# Designing a minibinder against a DUF4325 domain-containing protein

Target, a DUF4325 domain-containing protein: MKNIEISVAKDFSPAPGGRFKSQGDHSGEEFRDDILRPKLDIAIRENITLICNLDGCLGYPSSFLDESFGQLGREMKKKGIDILKYMTFISKDEPSLVENIQHYIRDN

Starting binder: DDDDDDDDDATLRMLVRAVRKSFLSIMRFIIRARNAAGDDDDDDDDDDAAARIAELLDALDTYIFWKRKLIKLRARLAAQ

A model of the two together, with the target as the first chain:
């Protein structure tokens, strides 16, 4: 099975919004529910890697990252699944972003 | 150069949209909060108030995040 790749900039938005769908377009909640979780579910089922390309965005608000990657990490941790076993990141523009995202996922 | 100017123009437009979108998120929150307070007072829940304050602070943080990037880009372009 080939790994799955997504691009936040190309597949979602080059300027991600805030935390919740009620706050407007391209929220962390929307990204989590519409793109990240479905792709992660496939990656776990097939025992392959979801490659998250983070390049091409103008930036990532903290609440976006916490609600998408962070909340999915917390949700799957309750199921006994460490999502970082199934995800890798590409972030050439801002290498420190990967550590920040891993922090949101591991918090709790 | 000219190619750099085109990229900066596109970036500027995207940052302006991001600032506007995040500002509208704050306005939607304020409008909804006003409507809820004016119409119904049958429940008084301190947990709901704390959650609404946290939501507002998130919306403000997102606005400030994009506004700072826009200000920084405009300052850089003005210095060229």
């Amino acid at each position: 099975m080939k790994n799955i790749e997504i691009s936040v900039a190309k597949d979602f938005s080059p300027a991600p919004g805030g935390r919740f769908k009620s706050q407007g377009d391209h929220s962390g909640e929307e990204f989590r529910d519409d793109i990240l979780r479905p792709k992660l579910d496939i990656a776990i089922r097939e025992n392959i890697t979801l490659i998250c390309n983070l390049d091409g965005c103008l930036g990532y608000p903290s609440s976006f990252l916490d609600e998408s990657f962070g909340q999915l990490g917390r949700e799957m941790k309750k199921k006994g699944i460490d999502i970082l076993k199934y995800m890798t990141f590409i972030s050439k523009d801002e290498p420190s972003l990967v550590e920040n995202i891993q922090h949101y996922i591991r918090d709790n | 150069d000219d190619d750099d100017d085109d990229d900066d123009d596109a970036t500027l437009r995207m940052l302006v949209r991001a600032v506007r979108k995040s500002f509208l998120s704050i306005m939607r929150f304020i409008i909804r909060a006003r409507n809820a307070a004016g119409d119904d007072d049958d429940d008084d829940d301190d947990d709901d108030a704390a959650a609404r304050i946290a939501e507002l602070l998130d919306a403000l943080d997102t606005y400030i995040f994009w506004k700072r990037k826009l200000i920084k880009l405009r300052a850089r372009l003005a210095a060229q």

All structures and binding effects described here are computed predictions, not measurements.

## Helix 1 and the target's L58 and Q23

Round 1 applies L15Y to the starting design, our first reference. The binder's L15 rests against the target's L58. The mutation is predicted to diminish binding greatly and is discarded. Y15 still touches L58 and adds a hydrogen bond to its backbone, but the binder's W66 loses contact with target P16, and its K69 stops packing against L58. The larger ring may shift how helix 2 sits.

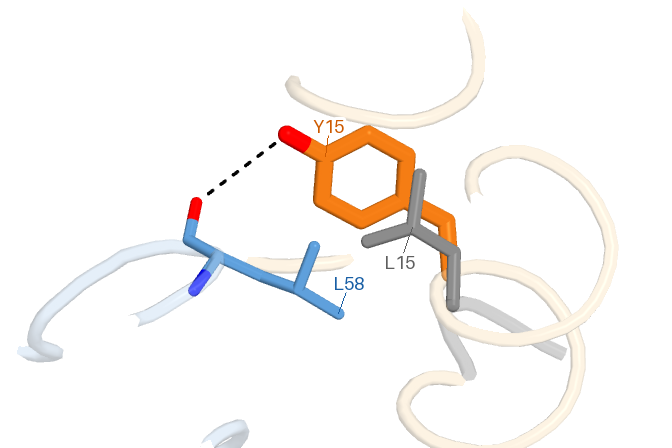
L15Y beside target L58, with the old side chain in gray, the new one in orange and the target in blue. In every panel, a dashed line is a polar contact in that particular model; the text follows the consensus of the predictions, so the two can differ.

Round 2 tries S25Y, replacing a serine that touches the target's Q23 and hydrogen-bonds to its backbone. Predicted binding is essentially unchanged, so the reference keeps serine. Y25 lies against target S22 and Q23 without the hydrogen bond, and the added packing may offset that loss.

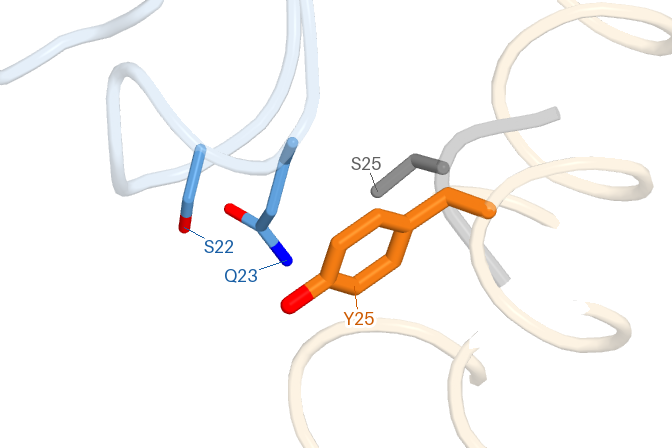
S25Y with the target's S22 and Q23.

## Helix 2 and the target's R19 and G59 to S63

In round 3 the mutation is D58M. The binder's D58 forms a salt bridge with target R19 and packs against both R19 and S63. The result is a large predicted loss, and aspartate stays. The model cannot place this variant reliably, so its contacts are unknown. Methionine is uncharged, which makes the missing salt bridge a plausible cause.

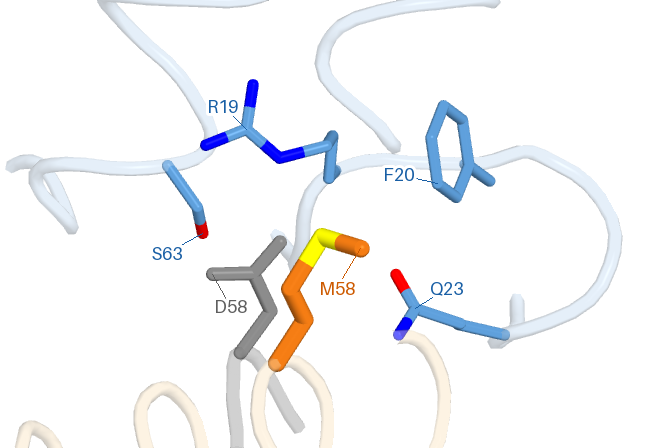
D58M among target R19, F20, Q23 and S63.

Round 4 tests T62I. The binder's threonine sits against target G18 and P61 and hydrogen-bonds to S63. This variant is a much poorer predicted binder and is dropped. I62 preserves the packing but not the bond to S63, and the binder's W66 loses its hydrogen bond to the target's P16 backbone. Isoleucine is branched like threonine but has no hydroxyl, which suggests that the polar group matters.

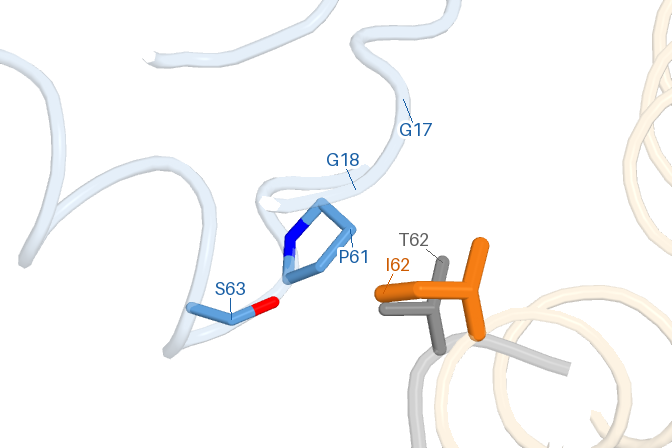
T62I with target G17, G18, P61 and S63.

Round 5 makes T62Y, replacing the same threonine with its contacts to target G18, P61 and S63. By the model, the variant is less likely to bind, and the reference stands. Y62 spreads over target G17, G18 and P61 but makes no bond to S63, while the binder's K21 loses its bond to the target's D25 backbone. Tyrosine probably holds its hydroxyl too far out to substitute for threonine's.

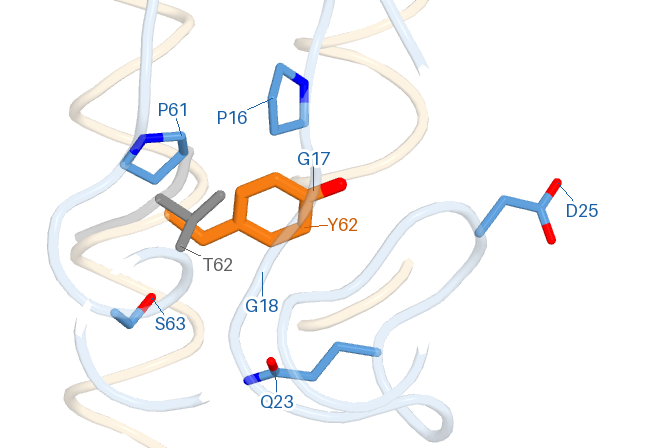
T62Y and nearby target residues, including G17, G18, P61 and S63.

Round 6 introduces F65T, where the binder's phenylalanine covers target G59, Y60 and P61. A large predicted loss follows, so F65 is retained. No dependable bound arrangement emerges for the variant. An aromatic ring offers a broad face to glycine backbone and a proline ring, and a small polar side chain probably cannot cover that surface.

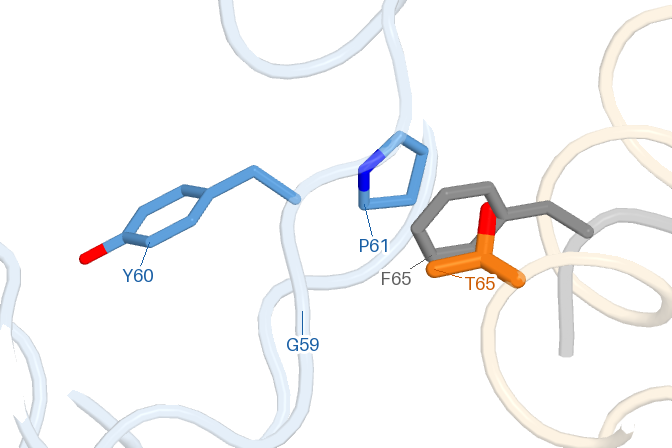
F65T against the target's G59, Y60 and P61.

## Helix 1 and the target's D25 and L58 loops

The mutation in round 7 is K21N. The binder's lysine hydrogen-bonds to target H26 and to the backbone of D25. Binding is predicted to stay about level, and the mutation is not adopted. N21 loses those bonds and only grazes target Q23, suggesting that they contribute little in this design. Exposed hydrogen bonds often bring little net benefit because water competes for the same groups.

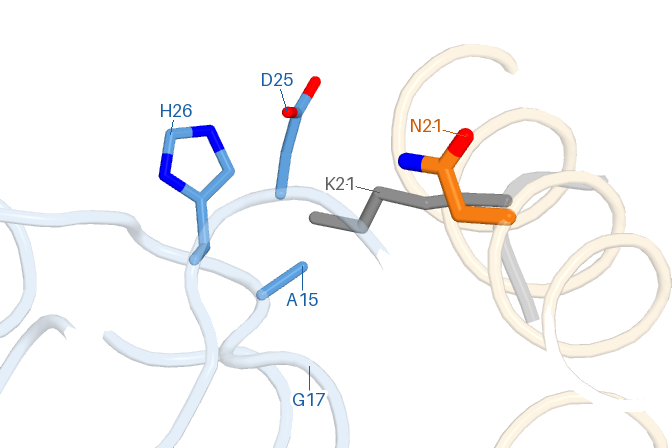
K21N near target A15, G17, D25 and H26.

Round 8 tries L15F, again replacing the leucine that meets target L58. The variant is far less likely to bind, by the model, and leucine remains. Its placement on the target is too uncertain to read contacts from. Since tyrosine also fares badly here, the likely problem is the bulk or shape of an aromatic ring, with or without a hydroxyl.

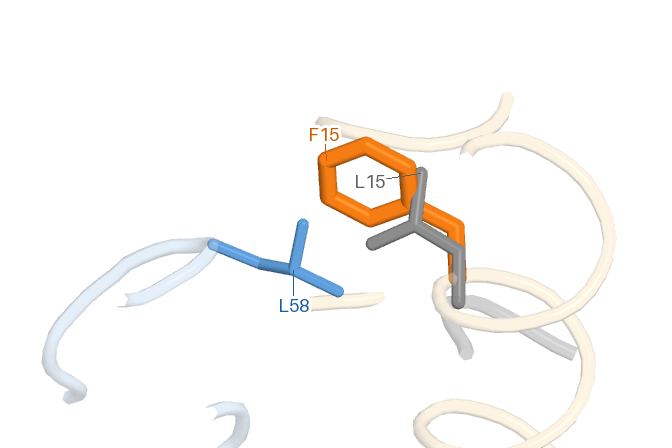
L15F next to the target's L58.

## Helix 2 near the target's S63

Round 9 tests T62D at the threonine that touches target G18 and P61 and bonds to S63. The mutation is predicted to boost binding, and this design becomes the reference. D62 keeps a hydrogen bond to S63 while giving up the packing. Elsewhere, the binder's T11 now meets target L58, and its W66 loses contact with P16.

Of the residues tried at position 62, those that bond to S63 do better than those that only pack. A carboxylate is a strong hydrogen-bond acceptor, which may explain the advantage over threonine. The gain also suggests that losing the W66 contact with P16 is not enough to explain rounds 1 and 4.

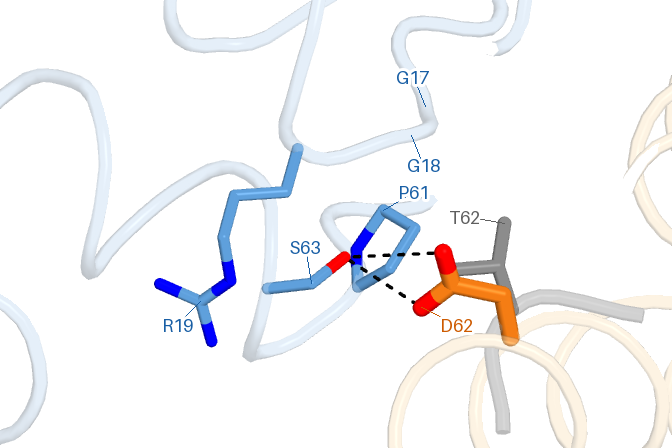
T62D with target G17, G18, R19, P61 and S63.

Round 10 adds L57K to the new reference. The binder's L57 has no consistent contact with the target. The prediction hardly moves, and leucine is kept. K57 finds no partner either, so the new charge appears to sit outside the interface.

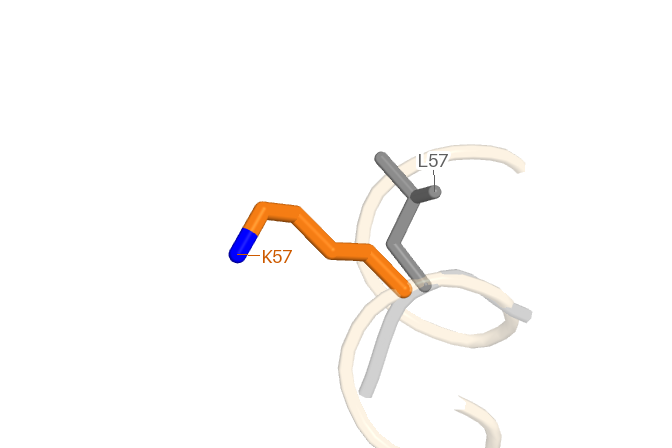
L57K, with no target residue near enough to draw.

## Helix 1 from its N-terminal end to K21

Round 11 makes D7E in the binder's acidic N-terminal stretch, where D7 has no regular target partner. There is no appreciable predicted gain or loss, and the reference is unchanged. Glutamate carries the same charge a little farther out and still does not engage the target.

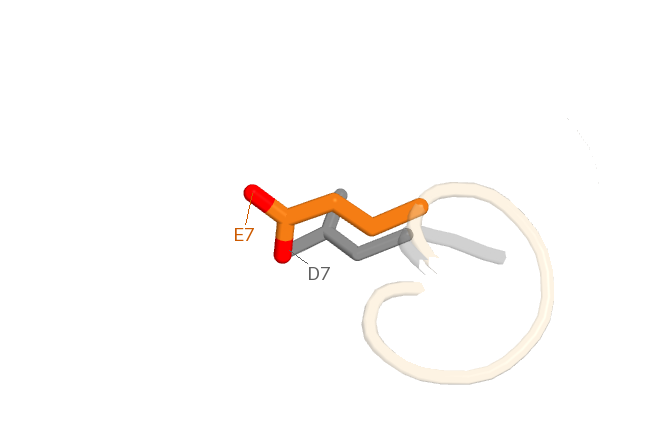
D7E, with no target residue within drawing range.

Round 12 tries K21H. In the current reference, the binder's K21 lies against target G24 and hydrogen-bonds to the D25 backbone. The mutation is predicted to diminish binding sharply and is set aside. H21 makes no lasting contact, and the binder's K69 loses its bond to the target's L58 backbone, although binder D58 gains packing against R19.

Asparagine also gives up lysine's contacts, with little effect, so their loss alone does not explain this result. The histidine ring may fit poorly, or position 21 may matter more once T62D is present.

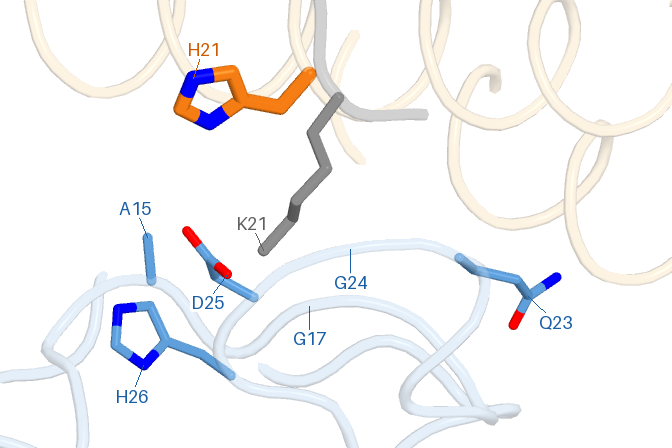
K21H and surrounding target residues, including Q23, G24, D25 and H26.

## Helix 2 near the target's F20

Round 13 introduces E55N. The binder's E55 touches target F20 in the starting design but has no persistent contact in the current reference. The variant is a better predicted binder and becomes the reference, now carrying T62D+E55N. N55 only brushes F20, while the binder's F29, on helix 1, gains packing against target Q23. Removing a charge near an aromatic side chain may help the binder settle, but the contacts offer no firm explanation.

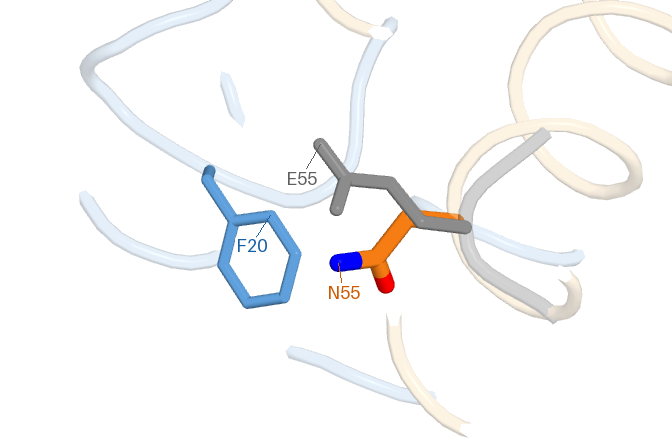
E55N beside the target's F20.

## Along the two helices

In round 14 the mutation is D8N, at a binder aspartate with no stable target contact. Predicted binding remains about the same, and D8 stays. N8 is equally unengaged, so removing a negative charge does not seem to help everywhere.

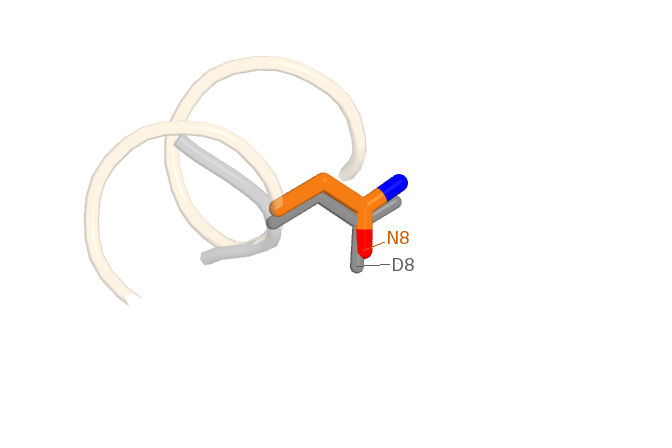
D8N, with no target residue close enough to show.

Round 15 tests A33M on helix 1, where the alanine makes no sustained contact with the target. By the model, the variant is about as likely to bind as the reference, and it is not carried forward. Even the longer methionine finds nothing on the target to pack against consistently.

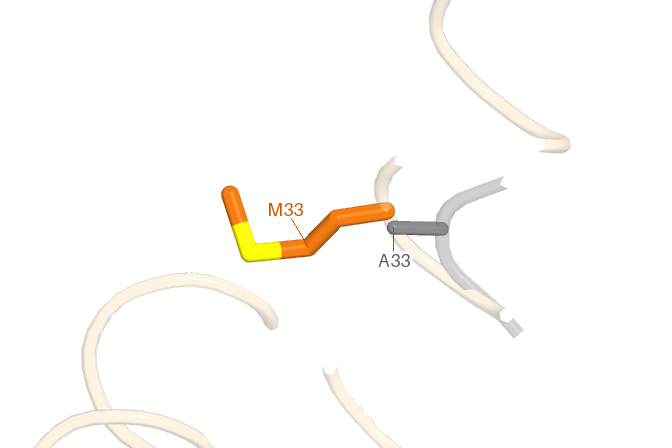
A33M, with the target too distant to be drawn.

Round 16 makes K67Q on helix 2. Unlike its neighbours F65 and W66, the binder's K67 has no regular target partner. The predicted effect is neutral, and lysine is retained. Q67 gains no contact, probably because the turn of the helix points this position away from the target.

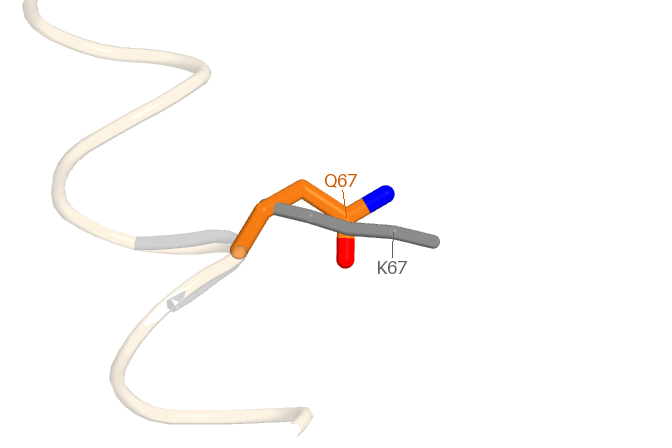
K67Q, with no target residue close enough to appear.

## What the target wants from a binder

The best design overall carries E55N+T62D. It is a better predicted binder than the start, and its interface is modelled with confidence.

Its sequence: DDDDDDDDDATLRMLVRAVRKSFLSIMRFIIRARNAAGDDDDDDDDDDAAARIANLLDALDDYIFWKRKLIKLRARLAAQ

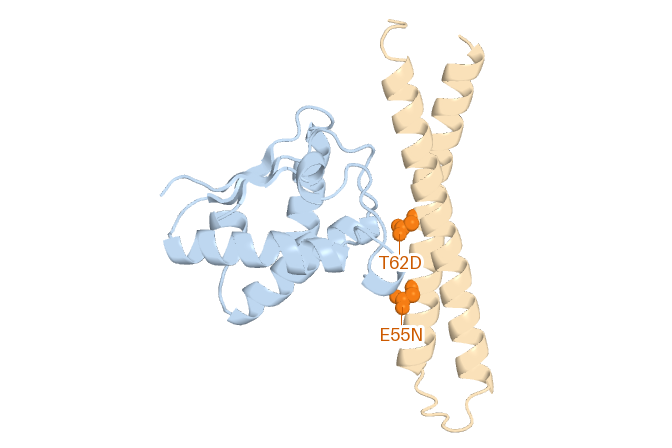
The final complex, with the target in pale blue, the binder in pale orange and the E55N+T62D side chains as orange spheres.

The predictions favor a hydrophobic patch beside a polar one. In the hydrophobic patch, the binder's F65 covers target G59, Y60 and P61, and its L15 meets target L58. Keep a large aromatic side chain at 65 rather than threonine, and leucine at 15 rather than an aromatic ring. The binder's T11, M14, W66 and K69 also gather around L58, with W66 extending over target A15, G59 and P61, although no mutation tests their importance.

In the polar patch, the predictions favor aspartate at binder position 58 to pair with target R19, and a short hydrogen-bonding side chain at 62 to meet S63, with aspartate the best of those tried. Avoid trading either interaction for hydrophobic bulk.

At the rim, they favor asparagine over glutamate at binder position 55 and disfavor histidine at 21. Asparagine at 21 and tyrosine at 25 are each tolerated in the starting design. The mutations tried at binder positions 7, 8, 33, 57 and 67, which do not engage the target, leave predicted binding about where it is.